Side-chain changes in a nanobody against a Geminicoccus nucleotidyltransferase family protein

Target sequence: MHPFIEAKLPEIKGLCRRYGVARLELFGSGARDDFDPGRSDVDLLVEFGISPAGMALTERHFGLLSELEACLGCRVDLIARRAIRNRRFLPAIQADLHCLHEAPGHNKLLTPDG

Starting nanobody, numbered sequentially along the chain: QVQLVESGGGSVQAGGSLRLSCAASGNTDELVQMGWFRQGPGKEREGVASIITFRGNTYYTDSVKGRFTISQDNAKNTIYLQMNSLKPEDTAMYFCAGGLATFRDFGPEYLYNYWGRGTQVTVSS

This is the structural model for those sequences.
């Protein structure tokens, strides 16, 4: 994960809590050494959890997108995990995935017992 | 589940105009970016124009800038493509697409969840 993005983690986590994000992951150049803050976009994969105060999915997507772009000062490509239809997409980016946020208890169901 | 239905295709002479429509139905809260793609004879499908449904931001491929206009009517869950000053190279099958991802331009086409059947546009010289 590029240090530029790492420096913004506390603010990113606050935004995730505000918009009910269950999991936010970084991929692409931001997860690698070739990220350039002046040129690169930040590629994010989002999984939304329970909607805060009944907020519509489009409102959550755009609210999160807007505040992430303001926080990072660069363009953000924001992809909902449920948007992915191509079964090869996730394996192709798996090596680059970096978790930025996971809601309390979300990972509890995925924790191995042994 | 979302269904996308295109209309407005047809044949026109070079210099003419056409207006394409794409009506969305079903669970349209899942459509955060919509757009038009086209595939000409023997070519790969390419992005033409896109719109971010909540913000209204639009993007165009360079070859259509100033000639094509994408717009939306959110009350009808419909997007439009006004195509003016048509050229023979605009001949293609035009597809409406929508999805749950926002990109700085068209984004990778495989991240558009929903696709229409397409409508043919033919521009004769």
């Amino acid at each position: 994960m590029h240090p530029f993005i790492e420096a913004k983690l506390p603010e990113i986590k606050g935004l995730c809590r505000r918009y009910g994000v269950a999991r936010l992951e970084l991929f692409g150049s931001g997860a690698r050494d070739d990220f350039d803050p002046g040129r690169s976009d930040v590629d994010l994969l989002v999984e939304f959890g329970i909607s805060p105060a009944g907020m519509a999915l489009t409102e959550r997507h755009f609210g999160l997108l807007s505040e992430l772009e303001a926080c990072l000062g660069c363009r953000v490509d924001l992809i909902a995990r449920r948007a992915i239809r191509n079964r090869r997409f996730l394996p192709a980016i798996q090596a680059d995935l970096h978790c930025l946020h996971e809601a309390p208890g979300h990972n509890k169901l995925l924790t191995p017992d042994g | 589940q979302v269904q996308l239905v295109e209309s407005g295709g047809g044949s026109v002479q070079a210099g003419g105009s056409l207006r394409l429509s794409c009506a969305a139905s079903g669970n349209t809260d899942e459509l955060v970016q919509m757009g038009w793609f086209r595939q000409g004879p023997g070519k790969e499908r390419e992005g033409v124009a896109s719109i971010i449904t909540f913000r209204g931001n639009t993007y165009y491929t360079d070859s259509v800038k100033g000639r094509f206009t994408i717009s939306q009517d959110n009350a009808k869950n419909t997007i439009y493509l006004q195509m003016n000053s048509l050229k023979p190279e605009d001949t293609a099958m035009y597809f409406c697409a929508g999805g749950l991802a926002t990109f700085r331009d068209f984004g990778p086409e495989y991240l558009y969840n929903y696709w229409g059947r397409g409508t043919q546009v033919t521009v004769s010289s």

All structures and effects described here were computed rather than measured, and real binding may differ.

The first mutant, T102L in the binder's CDR3, brought a predicted loss in complex formation. Threonine had hydrogen-bonded to target H61, packed against F62 and L65, and paired its backbone with that of L78. With leucine, which is larger and lacks the hydroxyl, the nanobody could not be placed reliably. The starting design remained the running best.

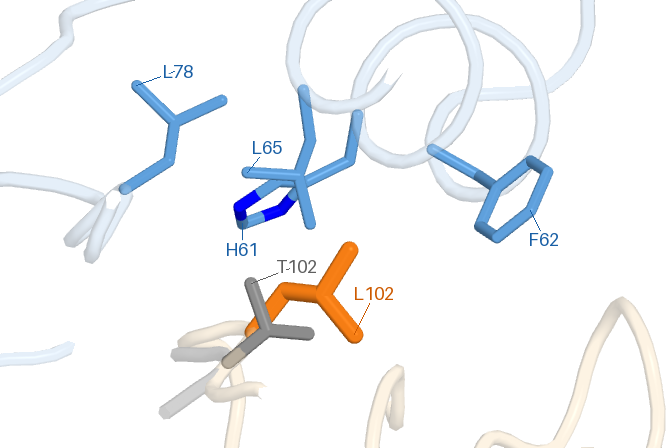
T102L is shown near target H61, F62, L65 and L78, with the old side chain in gray, the new one in orange and target residues in blue. Throughout, dashed lines are the polar contacts of just the one model drawn; only those that persist from model to model count as bonds in the text.

Calculations indicated that F103A/Y110E, both in CDR3, disfavored complex formation. F103 had rested on the target's strand at D77 and I79, and Y110 on its N86 and F89. No dependable pose emerged without these rings, though the loss could not be assigned to either alone.

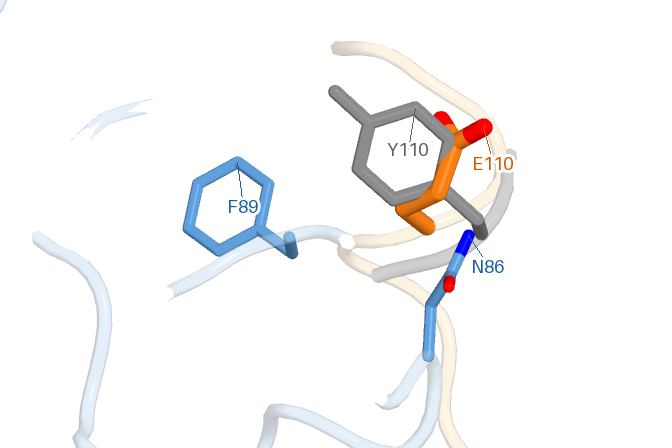
Y110E is overlaid on the earlier pose beside target N86 and F89.

The L111Y mutant was predicted to bind less tightly than the running best. This CDR3 leucine had made a hydrophobic contact with target I79. Tyrosine left the binding mode uncertain, perhaps because its long, polar-tipped ring fitted poorly there.

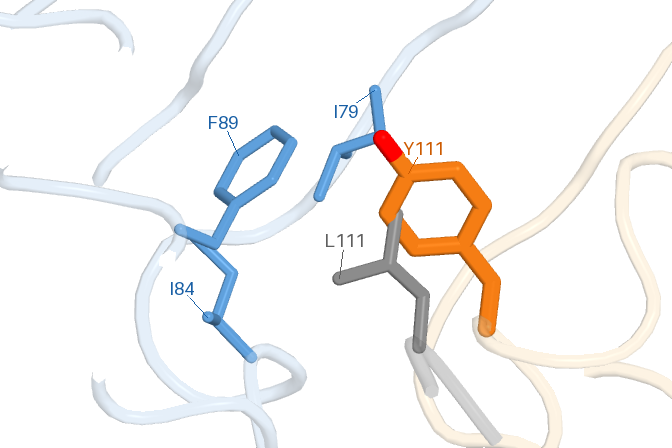
L111Y is shown with target I79, I84 and F89.

Introducing F103Y/N113W lowered the modelled binding. The first change added a hydroxyl to the ring lying on target D77 and I79. The second put a bulky indole where CDR3's N113 had touched target A83 and hydrogen-bonded to its backbone. Either might have crowded the interface, but the pose was too uncertain to tell.

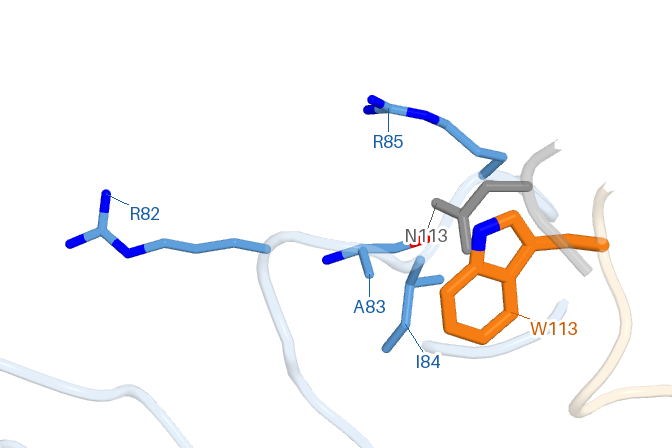
N113W is shown with target R82, A83, I84 and R85.

The F54L/L100E mutant was expected to engage the target less strongly than the running best. F54 in CDR2 had packed on target F62, while L100 in CDR3 had packed on R82 and A83 and paired backbones with A80. Glutamate might have seemed a good partner for the arginine, yet no convincing complex formed.

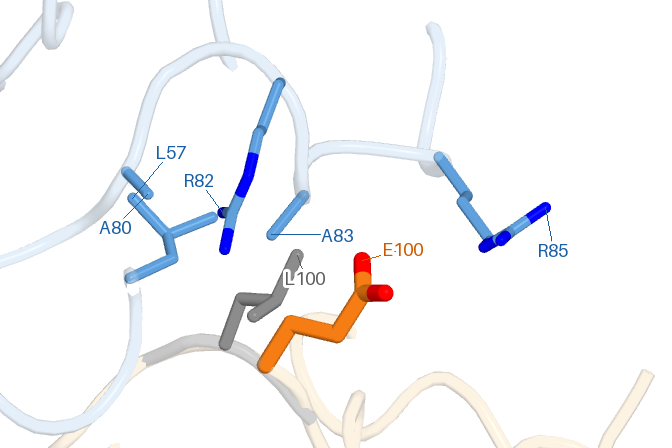
L100E is shown with target L57, A80, R82, A83 and R85.

For R55W in CDR2, the predicted consequence was a gain in binding. Arginine had lain across target F62 and L65, with a hydrogen bond to S66 and a salt bridge to E69. Tryptophan gave up those polar bonds and packed on F62, L65 and S66, suggesting that covering this largely hydrophobic helix face was worth more than the charge pair. R55W entered the running best.

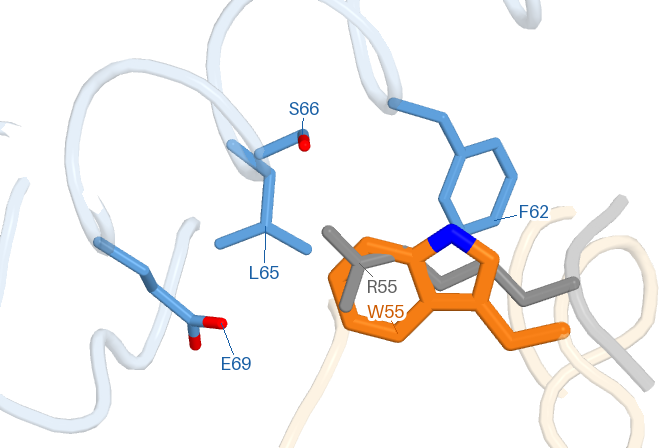
R55W is shown with target F62, L65, S66 and E69.

According to the calculations, I52F favored complex formation. Both side chains at this CDR2 position packed on target F62, so the contacts alone did not explain the gain, although an aromatic ring may have matched that phenylalanine better. I52F was carried forward.

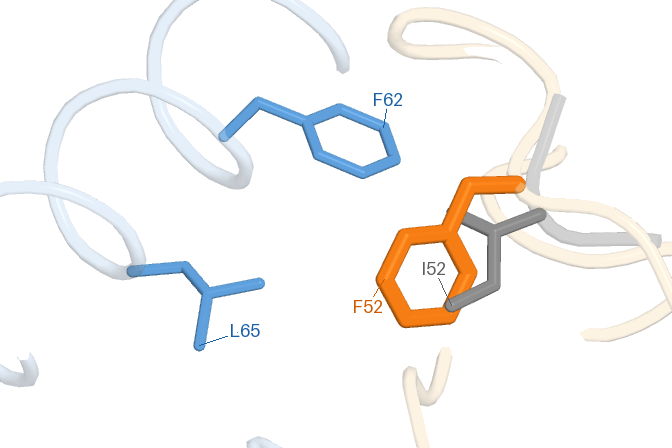
I52F is shown with target F62 and L65.

The complex with D29H/V32P, both in CDR1, was predicted to be far weaker than that of the running best. Binder D29 had by then only grazed target T58, whereas V32 packed on H61 and F62. The mutant had no reliable pose. Proline restricts the backbone and could have distorted the loop, but the histidine's share was unknown.

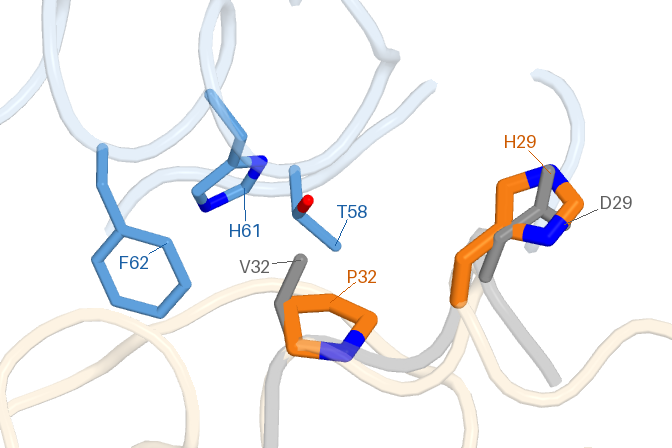
V32P and D29H are overlaid on the earlier pose beside target T58, H61 and F62.

Introducing L100S sharply lowered the predicted binding. Serine kept the backbone pairing with target A80 and the packing on R82 and A83, and even added a hydrogen bond to R82. The contacts therefore did not account for the loss. A plausible cause was that leucine buried nonpolar surface that a small polar residue could not.

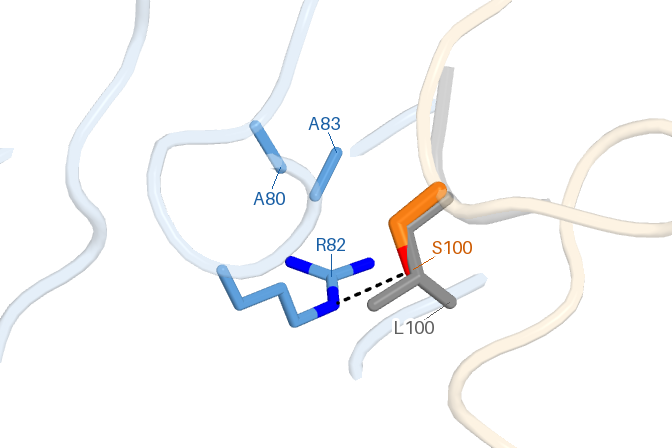
L100S is shown with target A80, R82 and A83.

In the model, E30Q/T102S engaged the target less strongly than the running best did. In CDR1, the salt bridge from E30 to target R82 became a neutral hydrogen bond. Serine at 102 kept the bonds to target H61 and L78 but, lacking threonine's methyl group, no longer packed on F62 and L65. Binder L111 also lost touch with target F89. Either change could have been responsible.

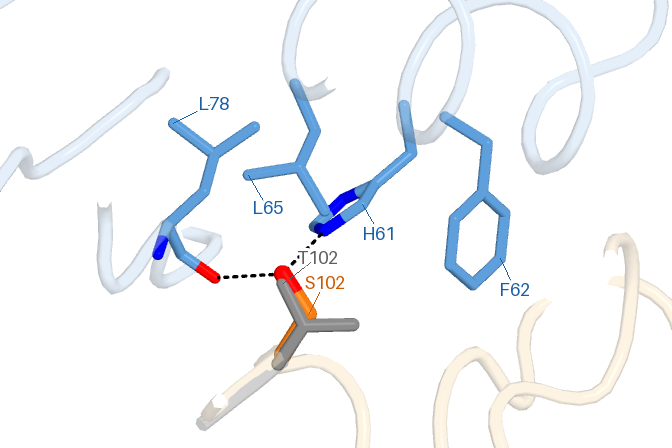
T102S is shown with target H61, F62, L65 and L78.

F54G/R104Y produced a large predicted gain in complex formation. Glycine at 54 gave up most of the contact with target F62. R104 in CDR3, which at the start had formed salt bridges with target D41 and D77, was now paired with E69 and lay against R75. Tyrosine hydrogen-bonded to E69, packed on E69, R75 and V76, and kept the backbone bond to D77, while binder W55 also reached E69. A neutral ring plausibly suited this patch of mixed charges, but the glycine may have contributed too. Both changes joined the running best.

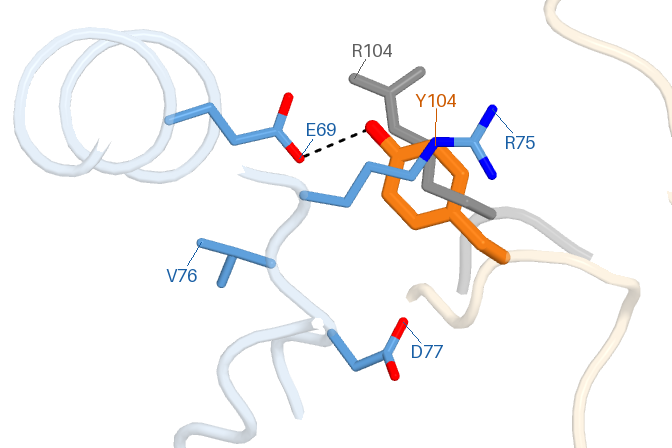
R104Y is shown with target E69, R75, V76 and D77.

Calculations indicated that Y110E/N113I was roughly neutral toward complex formation. Glutamate at 110 still touched target N86 but lost F89. Isoleucine at 113 gave up the hydrogen bond to the target's A83 backbone and packed on A83 and R85. A loss and a gain may have cancelled, and neither change was retained.

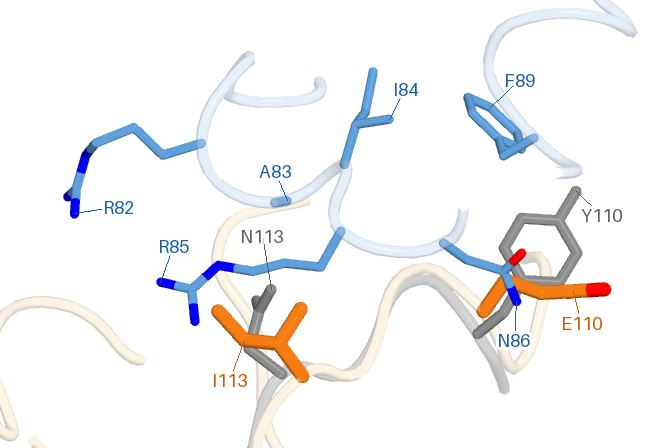
N113I and Y110E are shown with target R82, A83, I84, R85, N86 and F89.

The P108I/N113I mutant was predicted to bind more tightly than the running best. I113 again packed on target A83 and R85, this time with binder Y110 intact. Position 108 in CDR3 had no persistent target contact before or after, so any effect there was presumably on loop shape. Elsewhere, binder W55 gained a hydrogen bond to target S66 and L100 reached L57, while F103 lost its packing on I79 and Y104 its packing on E69. The changes could not be credited separately, and both were carried forward.

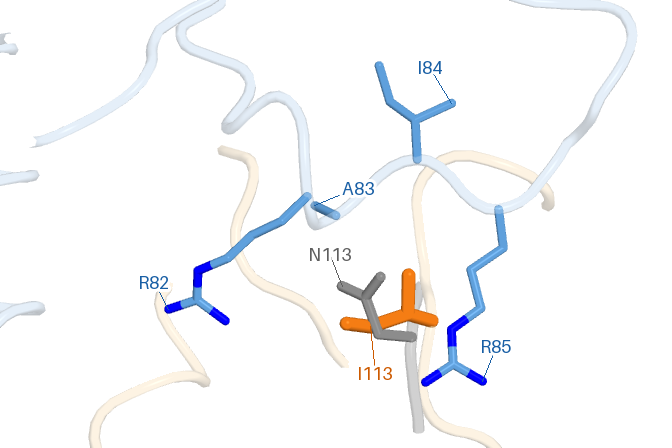
N113I is shown with target R82, A83, I84 and R85.

Introducing F52S/L100R greatly lowered the expected binding. Binder F52 had covered target F62 and L65, and L100 had packed on L57, A80 and R82. With both hydrophobic side chains replaced, and a positive charge brought near target R82, the nanobody found no trustworthy pose.

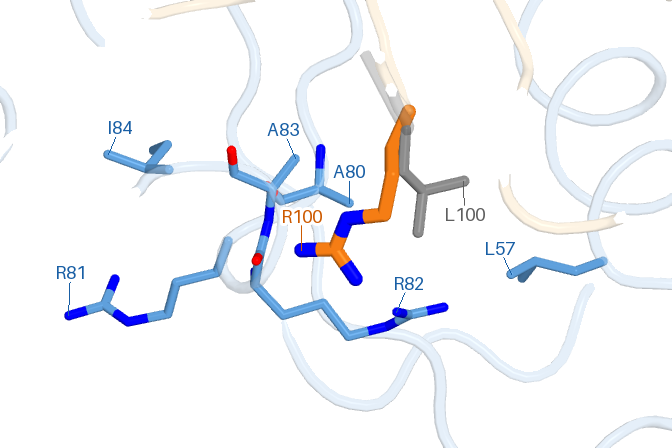
L100R is overlaid on the earlier pose beside target L57, A80, R81, R82, A83 and I84.

The reversion Y104R engaged the target less strongly in the calculations than the running best did. Arginine kept the backbone bond to target D77 but lost the hydrogen bond to E69 and the packing on V76, and its charge sat close to that of R75. Binder W55 also lost its bond to target S66. This single change supported a role for tyrosine in the earlier gain, probably through better packing and less repulsion.

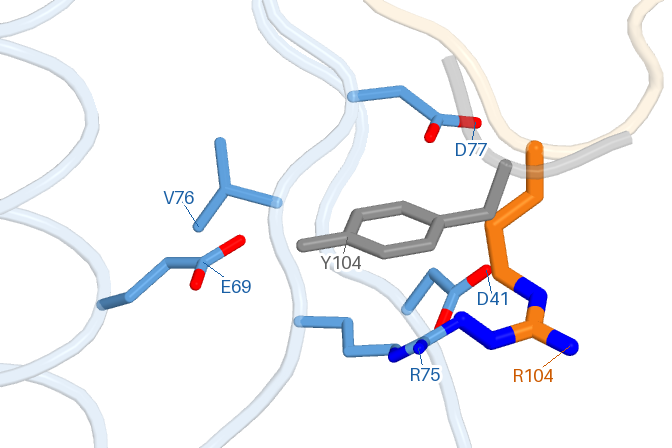
Y104R is shown with target D41, E69, R75, V76 and D77.

D29E/W55N made little predicted difference to complex formation. Binder D29 had come to pack on target A56 and L57 and to hydrogen-bond with L57 and T58, whereas glutamate only brushed the latter pair. Asparagine at 55 kept target F62 but lost L65, S66 and E69. The thinner contacts did not explain the unchanged outcome, which cautioned against treating either original residue as essential. The running best stayed as it was.

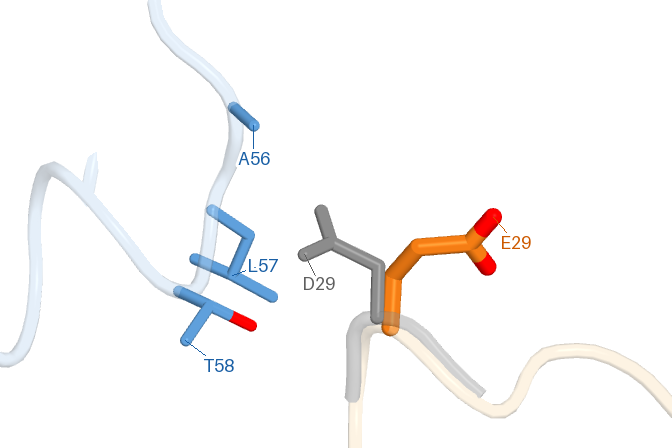
D29E is shown with target A56, L57 and T58.

Calculations indicated that T102Y strongly disfavored complex formation. Threonine had been nestled among target H61, F62, L65 and L78, and with tyrosine no credible pose was found. Together with the leucine mutant, this suggested a site with little room to spare.

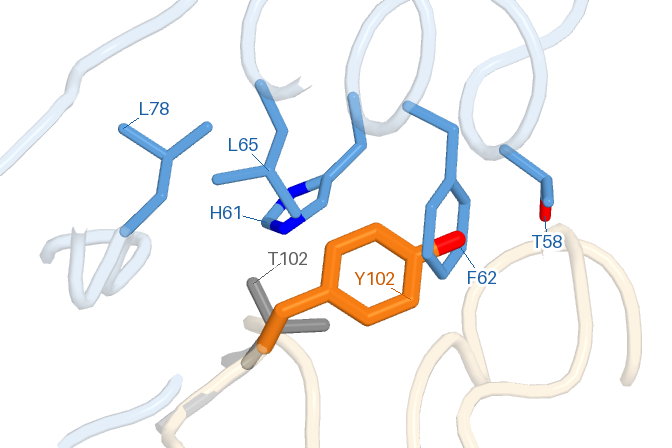
T102Y is overlaid on the earlier pose beside target T58, H61, F62, L65 and L78.

The F52K/Y104A mutant was predicted to bind less tightly than the running best. Lysine at 52 still touched target F62 but lost L65. Alanine at 104 kept only the backbone bond to target D77, giving up E69, R75 and V76, and binder W55 lost its bond to S66. The result was consistent with a useful role for either ring or both.

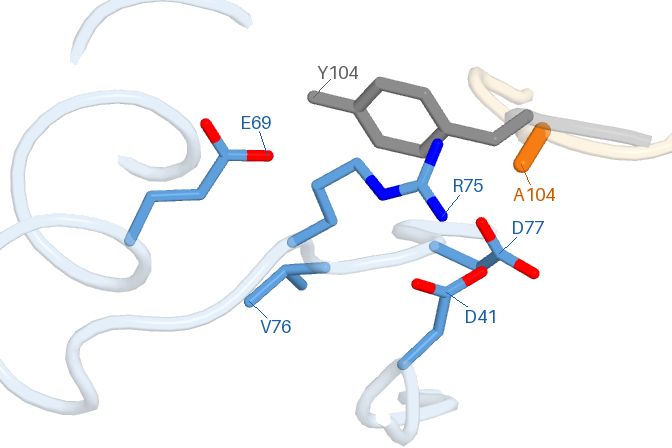
Y104A is shown with target D41, E69, R75, V76 and D77.

The best design overall carried I52F/F54G/R55W/R104Y/P108I/N113I. It had a confidently modelled interface and was predicted to bind far better than the starting nanobody.

Final sequence: QVQLVESGGGSVQAGGSLRLSCAASGNTDELVQMGWFRQGPGKEREGVASIFTGWGNTYYTDSVKGRFTISQDNAKNTIYLQMNSLKPEDTAMYFCAGGLATFYDFGIEYLYIYWGRGTQVTVSS

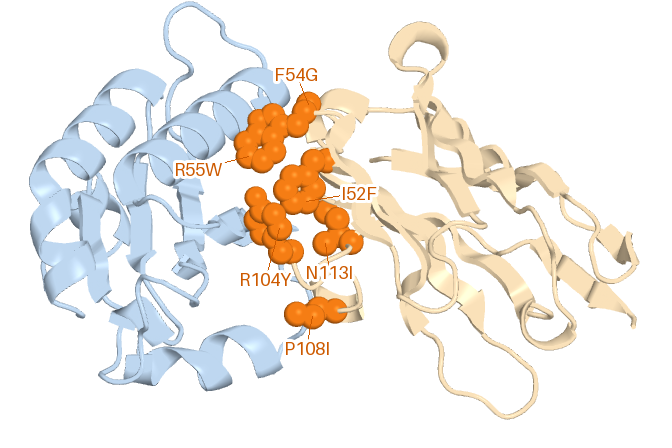
The whole final complex is shown with the target in pale blue, the binder in pale orange and the side chains that differ from the start as orange spheres.

The predictions favored a binder whose CDR3 backbone bonded to the target's strand at D77, L78 and A80, while its side chains covered the helix around F62 and L65. Along that CDR3 stretch they favored leucine at 100, a compact threonine at 102 to bond with target H61, and tyrosine at 104 to lie on target R75 and V76 and reach E69. In CDR2 they favored phenylalanine at 52 and, less firmly, tryptophan at 55, while the ring at 54 was dispensable. Leucine at 111 was preferred to tyrosine against target I79. Evidence from paired changes alone supported keeping binder V32, F103 and the E30 salt bridge to target R82, and using isoleucine at 108 and 113. The changes to avoid were polar or charged residues at 100, larger residues at 102, and a positive charge at 104 beside the target's R75.